Mutations in a minibinder against a TNase-like domain-containing protein

Here is our target, a TNase-like domain-containing protein from a viral metagenome: MSKEDFRQYGGSTPELSVNGVKTYGRLVDIYDGDTVKVVLNAFGSYYKFTIRLNGIDTCEIKSKDKVLQENGIKARDRLFEIITDKKVIAKNDIKNILDTEVYLVWVECCAKDKYGRVLANIYKNKDDVKSVSEILLEEKLAYKYEGKTKLSDDDIKDYLELELATRGSP

And here is the starting minibinder, 64 residues long: VEQIRIGPDFELAFMFSRKTGRWIGALYYDPPPFTALVIVPRARTRAAILRRLRRIARREARRR

Backbone model:
């Protein structure tokens, strides 16, 4: 390796990135309704990436507000059900099942967010019209943010009250 | 809950909330494949919440 080998790779050399990668990956964990872990074959090997679903947010699964916490858990569990066609019965089911069985997802990687997380669109199958994000939005389990970081707690509570009134609740 | 469609792009949903004692409402974007959500400030009257929803719908239509 010589000094000459580096001459053509100055400050304009691209940073290491999966931006623009479109591939199947293995879903191996779901933290919440908008953050998952997927193994991709990238850079000549298999690596696990923490992926943030592009353009949506879900309620915090550890919120002190019980209504928001329940909505966040519903979003997480629904993401699991979309991919696996299985119901979540126990809290540990998600990681255990995803680590025991192989579930592939189609991943379309975008640029990283300002916190360094890989943003991506995820589909159950490559040919699906709707991404997981779009399904969660239609089911009112995710929220689109218009260049803001989050809706306020009061905004989310009003949204959930409207949803309950339109869908009903047992 | 009352729902009003505004052309092909939007649906307004609004109701009186017993929890807050105020009218609440949201604008939904309704071309598939997804529904985006814009929540408007709570209002004392049905007319006020509907005015807020229509104003936001007009603004969002201009941005498209």
């Amino acid at each position: 390796m010589s000094k000459e080998d580096f001459r053509q790779y100055g400050g304009s050399t691209p940073e290491l990135s999966v931006n623009g990668v479109k591939t199947y990956g293995r879903l191996v964990d779901i933290y919440d309704g908008d953050t998952v872990k997927v193994v991709l074959n990238a850079f000549g090997s298999y690596y696990k990436f923490t992926i943030r679903l592009n353009g949506i947010d879900t309620c915090e699964i550890k919120s002190k507000d019980k209504v928001l916490q329940e909505n966040g858990i519903k979003a997480r569990d629904r993401l699991f059900e979309i991919i696996t066609d299985k119901k979540v019965i126990a809290k540990n089911d998600i990681k255990n099942i995803l680590d025991t069985e192989v579930y592939l997802v189609w991943v379309e990687c975008c640029a990283k967010d300002k916190y360094g997380r890989v943003l991506a669109n995820i589909y159950k199958n490559k040919d699906d019209v709707k991404s997981v994000s779009e399904i969660l939005l239609e089911e009112k389990l995710a929220y689109k943010y218009e260049g803001k970081t989050k809706l306020s707690d009061d905004d989310i509570k009003d949204y959930l009250e409207l949803e309950l009134a339109t869908r009903g609740s047992p | 809950v009352e729902q009003i469609r505004i052309g092909p792009d939007f649906e307004l949903a609004f109701m009186f909330s017993r929890k807050t004692g105020r009218w609440i409402g949201a604008l939904y974007y309704d071309p598939p494949p997804f529904t985006a959500l814009v929540i408007v400030p709570r209002a004392r009257t049905r007319a006020a919440i509907l005015r807020r929803l229509r104003r936001i719908a007009r603004r969002e239509a201009r941005r498209r």

Let me walk you across the site. It began with helical L137 and E138, passed through a strand at Y143 and K144 and a loop, and ended in a helical stretch from D154 to R167, where acidic side chains surrounded Y159 and L162. Every residue I number above 100 belongs to the target, and all the others belong to the binder.

All the structures, and every gain, loss or neutral effect, were computed rather than measured. Each candidate was made from the best design so far, which I will call the parent sequence, and was compared with it.

1. We began with two mutations, A13→L and I24→N. The binder's predicted hold on the target was looser. In the binder's second and third strands, A13 had grazed L162, while I24 had rested against D158 and E161. The candidate could not be placed reliably, so I have no new contacts to describe and cannot blame either mutation alone.

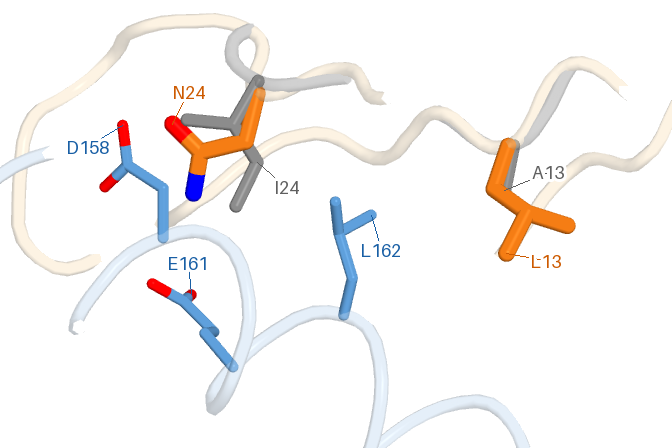
A13→L and I24→N laid onto the earlier pose near D158, E161 and L162, with old side chains gray, new ones orange and target residues blue. Throughout, dashed lines are the polar contacts of just the one model drawn; the discussion ignores those that don't recur across predictions.

2. The binder was changed by K19→R and E60→Q, and what followed was an enhancement of predicted binding. Loop residue K19 had only brushed E161, whereas arginine lay against K157 and formed salt bridges with D158 and E161. Its broad, charged tip plausibly suited those neighbouring acids. Position 60, in the binder's helix, had no lasting contact either way, although the two effects were not separated. This candidate became the parent sequence.

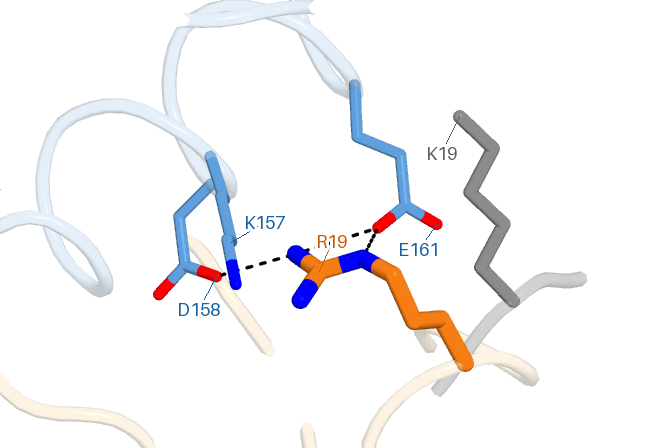
K19→R with target residues K157, D158 and E161.

3. D30→L made computed binding essentially no different. Neither aspartate nor leucine at this loop position kept in touch with the target, which may explain why removing a charge mattered so little. The mutation was not kept.

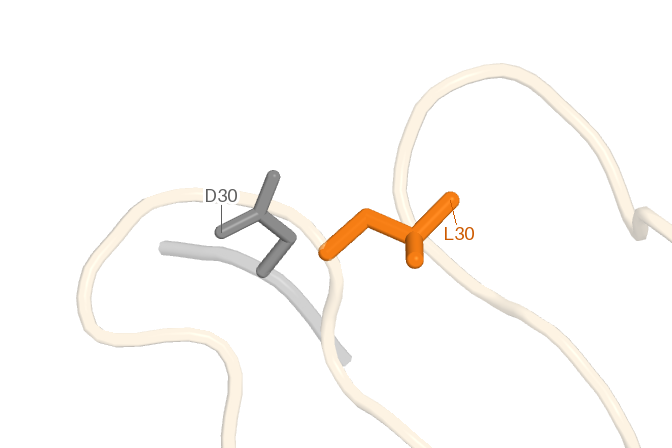
D30→L, with the old binder laid onto the new pose and no target residue near enough to draw.

4. With R42→V, the modelled complex seemed about as tightly bound. R42, in the fourth strand, had formed salt bridges with D154 and D158, while valine only skimmed D155. The binder shifted, bringing V1 against L162 and A13 against T166, which perhaps made up for the lost bridges. The parent sequence kept its arginine.

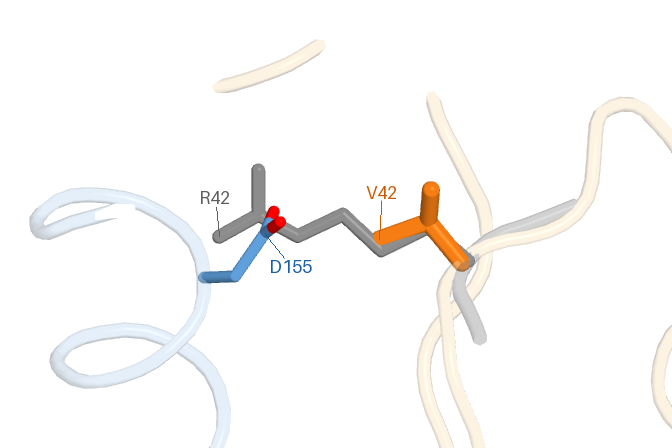
R42→V near target D155, with the old binder laid onto the new pose.

5. Carrying F34→E and I56→A, the binder was greatly improved in predicted binding over the parent sequence. Loop residue F34 had brushed K144, but glutamate made no steady contact, and helix position 56 made none before or after. The pose moved, with S17 switching its hydrogen bond from E161 to D158 and R19 reaching D154. The mutated residues' own contacts did not explain the gain. Both mutations were carried forward.

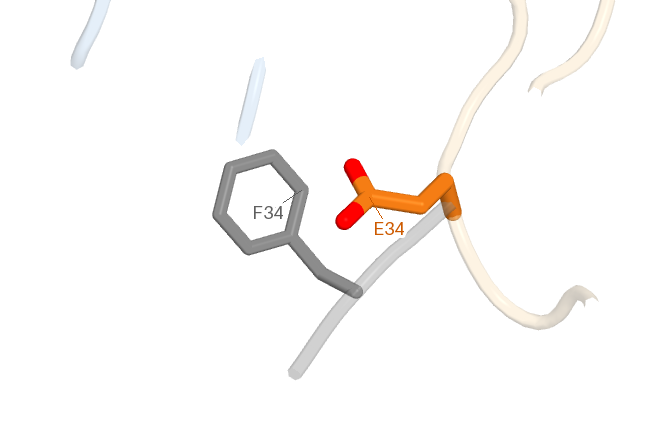
F34→E, with the old binder laid onto the new pose and no target residue in drawing range.

6. The next mutation was D30→L, on this new parent sequence. The predicted hold was tighter. Aspartate had made no steady contact, and leucine just reached R167. Nearby, P33 settled against E138, while E34 gained a backbone hydrogen bond to K140 and a salt bridge with R167. Since the same mutation had been neutral earlier, I would infer that its benefit depended on the background, possibly on E34. It joined the parent sequence.

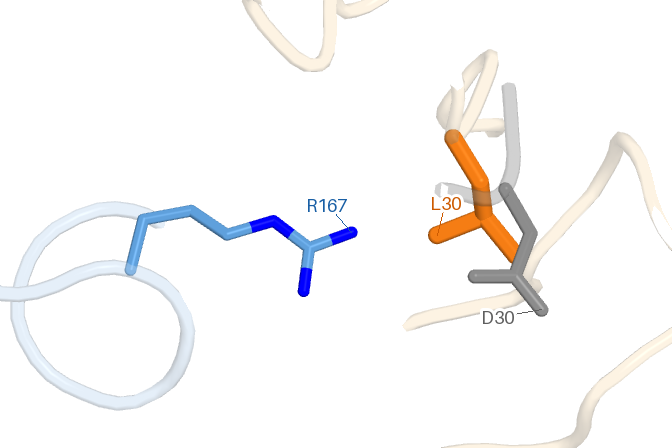
D30→L near target R167, with the old binder laid onto the new pose.

7. The binder was changed by I24→V and R42→F, and a large impairment of computed binding followed. Valine preserved the contact with D158 and added Y159. Phenylalanine stayed against D155 but could not keep arginine's salt bridge to it. An aromatic ring may have been a poor partner for that acid, though valine at 42 had been tolerated earlier, and the shorter residue at 24 could also have contributed. Neither mutation was kept.

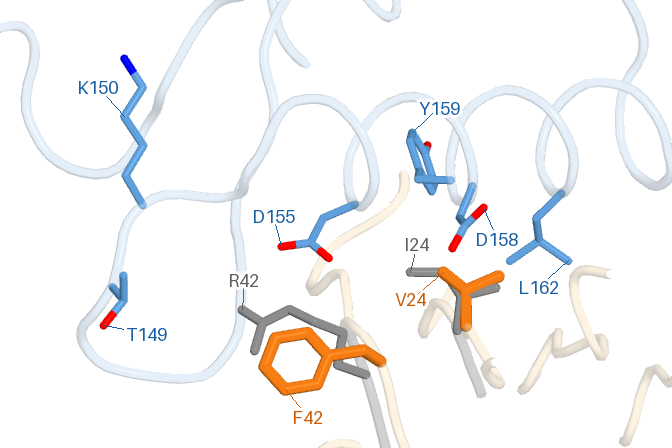
I24→V and R42→F among target residues including D155, D158 and Y159.

8. T35→S made predicted binding much weaker. Threonine, in the fourth strand, had leaned on L137, whereas serine only grazed K144. The pose shifted, and S17 and R19 lost their respective contacts with D158 and D154. Notice that only a methyl group was removed, which suggests that it helped seat this strand against the target's leucine. T35 stayed.

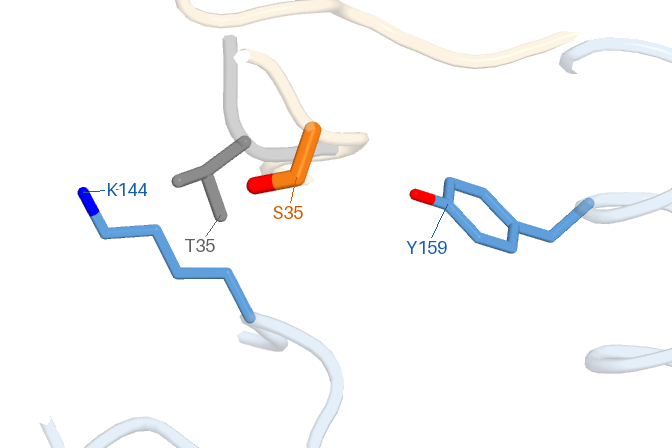
T35→S with target K144 and Y159, the old binder laid onto the new pose.

9. With A13→F, the modelled complex seemed far more loosely bound. Alanine had sat against L162, and the ring reached T166 and R167 as well. However, Q3 lost T166, and T20 lost its hydrogen bond to D158. The extra bulk probably disturbed the fit along the target helix, and the candidate was set aside.

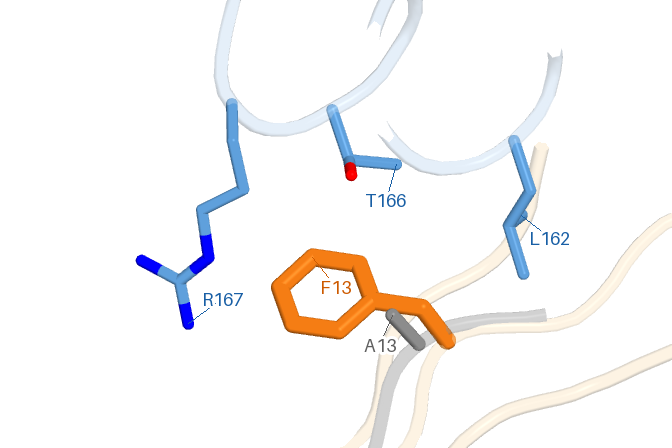
A13→F with target residues L162, T166 and R167.

10. Carrying L30→W, the binder was severely impaired in expected binding relative to the parent sequence. Leucine's light contact with R167 disappeared, and tryptophan found no steady partner. Farther away, A13 left L162 and S17 traded D158 for E161, so the damage may have been indirect. Leucine was retained.

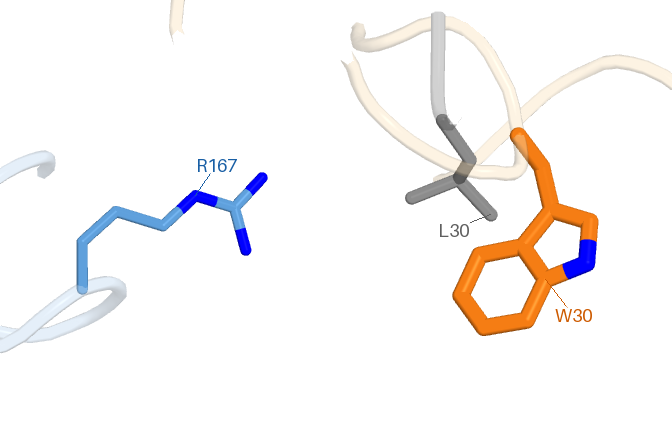
L30→W with target residue R167.

11. Then came A13→L on its own. The computed hold on the target was looser. Leucine kept alanine's contact with L162 and added T166, but T20 lost its hydrogen bond to D158 and T35 came off L137. Alanine, which stayed, thus ranked above leucine, with phenylalanine costing the most, as you might expect where room is limited.

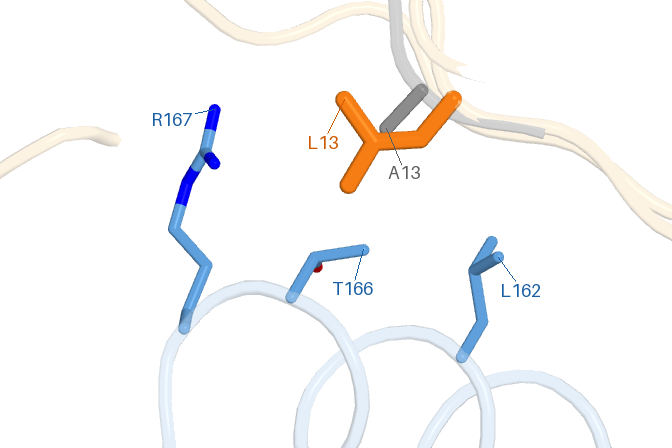
A13→L with target residues L162, T166 and R167.

12. The binder was changed by I39→G, and what followed for predicted binding was impairment. In the fourth strand, I39 had nestled among Y143, L151 and Y159, its backbone hydrogen-bonded to those of K144 and E146. Glycine managed only a glancing contact with Y145, in a shifted pose. Losing the branched side chain probably both emptied a hydrophobic patch and loosened the strand pairing. The mutation was dropped.

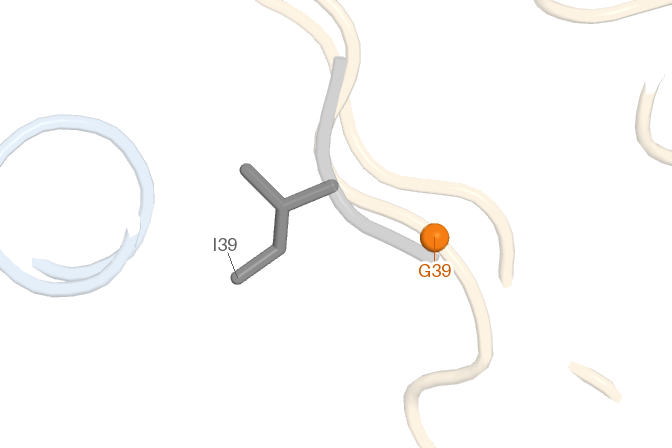
I39→G, with the old binder laid onto the new pose and no target residue close enough to show.

13. Together, T35→P and P41→A made modelled binding weaker. Both lay in the fourth strand. Position 35 exchanged its contact with L137 for a faint one with K144, and alanine kept neither of P41's contacts, with L151 and D155. The binder shifted, perhaps because the strand had lost support at both ends, but I cannot divide the cost between them. Neither was kept.

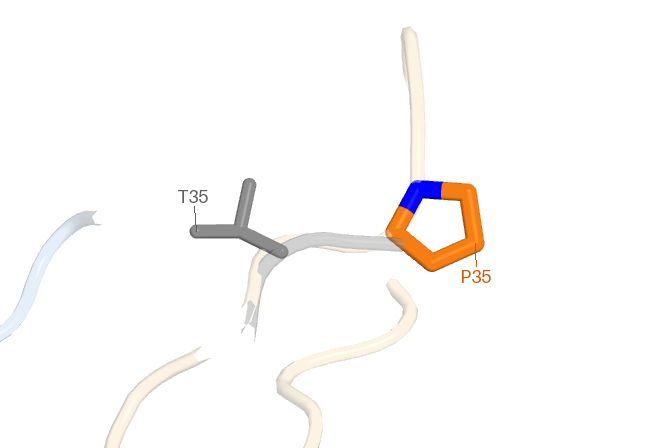
T35→P, with the old binder laid onto the new pose and no target residue near enough to appear.

14. With S17→N and L37→W, the computed complex seemed much more loosely bound. Asparagine, in the second strand, preserved the hydrogen bond to D158. In the fourth, L37 had scarcely met K144, while tryptophan lay against Y143, Y159, L160 and E163 and paired its backbone with that of K144. Yet A13, M15 and R19 each lost contact with part of the target helix. Accommodating the ring may have cost more than it returned, though its effect was not isolated. The parent sequence stood.

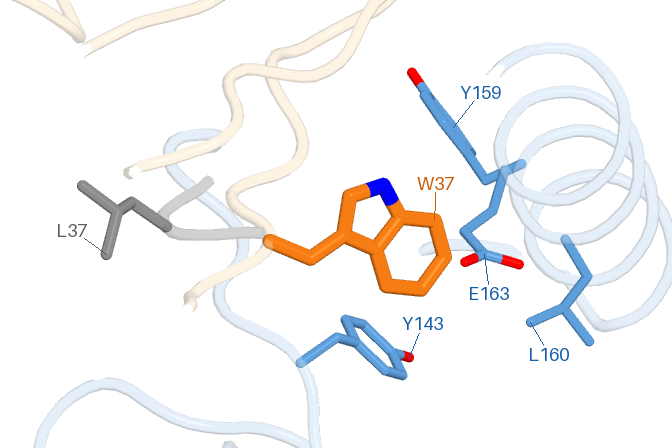
L37→W with target residues Y143, Y159, L160 and E163.

15. Carrying E11→R and G25→Q, the binder was predicted to bind far less well than the parent sequence. E11, in the second strand, had formed a salt bridge with R167, and G25, in the third, had lightly touched L162. No dependable pose emerged for the candidate, so charge repulsion at 11 and crowding at 25 remained only possibilities. Both mutations were discarded.

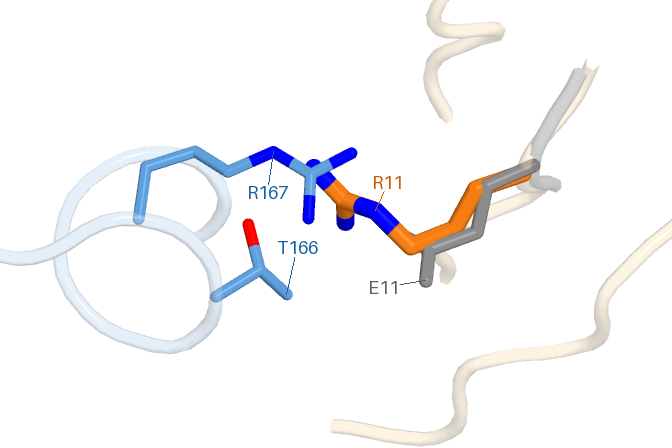
E11→R laid onto the earlier pose, near target T166 and R167.

16. The next mutations were T20→R and T35→N. The predicted hold was much looser. At loop position 20, a hydrogen bond to D158 gave way to salt bridges with D154 and D158, and asparagine at 35 still met L137. Those local contacts did not explain the loss. The pose shifted, however, separating Q3 from T166, E11 from R167 and A13 from L162, which may have outweighed the new bridges. Neither mutation went forward.

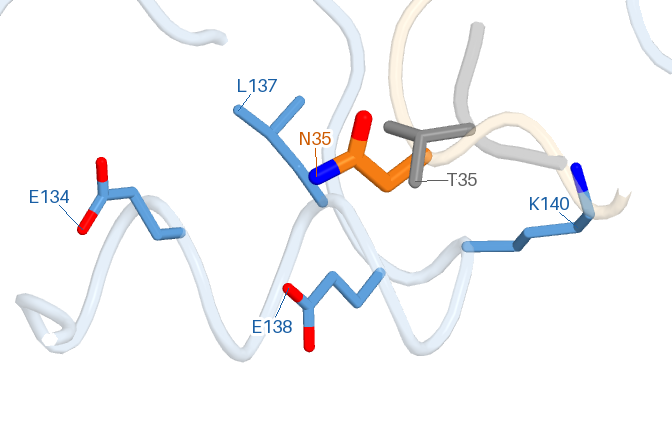
T35→N with target residues E134, L137, E138 and K140.

17. The binder's third strand was changed by I24→N and Y28→E, and a severe impairment of modelled binding followed. Asparagine stayed against D158. Y28 had hydrogen-bonded to E163 and rested on R167, whereas glutamate paired with K140 instead, and E11 lost its bridge to R167. An acid plausibly made a poor neighbour for E163, but the more polar residue at 24 may have shared the blame. The candidate was not kept.

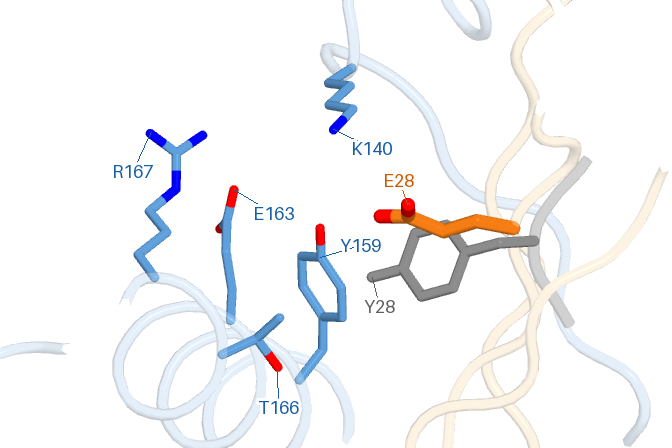
Y28→E among target residues including K140, E163 and R167.

18. Q3→Y with L37→F made predicted binding much weaker. In the first strand, position 3 moved from T166 to R167. Where L37 had only grazed K144, phenylalanine contacted Y143, K144, Y145 and Y159, with backbone hydrogen bonds to K144 and E146. Several of those were I39's partners in the parent sequence, so the strand may have slid as the pose shifted. A13 also left L162. Neither mutation was tested alone, and neither was kept.

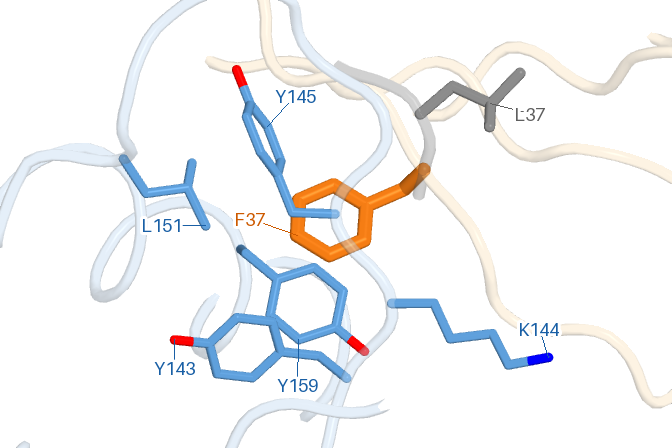
L37→F with target Y143, K144, Y145, L151 and Y159, the old binder laid onto the new pose.

So the best design overall was candidate 6, which carried K19→R, D30→L, F34→E, I56→A and E60→Q. Its predicted binding was far better than that of the start, and its interface was modelled with confidence. Here is its sequence: VEQIRIGPDFELAFMFSRRTGRWIGALYYLPPPETALVIVPRARTRAAILRRLRRAARRQARRR

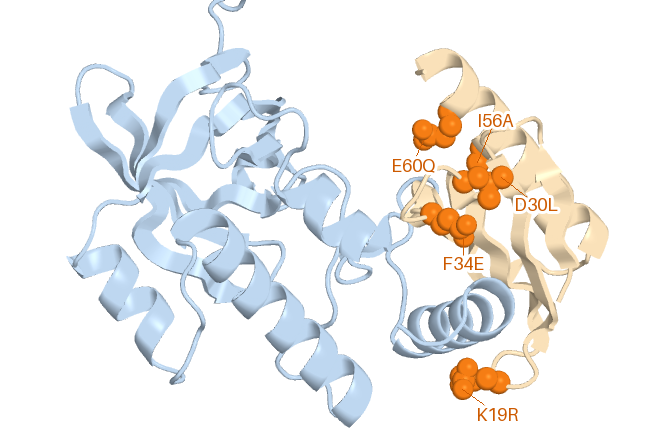
The whole final complex, with the target pale blue, the binder pale orange and side chains that differ from the start as orange spheres.

What, then, did this target want from a binder? Along its strand and loop, the predictions favored backbone pairing with K144 and E146, with a hydrophobic isoleucine at binder position 39 set among Y143, L151 and Y159. They also favored threonine at 35, against L137.

Along the acidic helix, they favored arginine at 19 for D158 and E161, small hydrogen-bonding residues at 17 and 20, and isoleucine at 24. Near R167, the preferred design had glutamates at 11 and 34 and tyrosine at 28. Remember that all of those preferences came from paired mutations. Single mutations supported a small alanine at 13 against L162 and, depending on the background, leucine at 30.

The predictions argued against extra bulk at 13, tryptophan at 30, serine at 35 and glycine at 39, and less directly against aromatic rings at 37. Above all, they favored keeping the target's strand and helix engaged together, since new contacts at one position often came with losses elsewhere.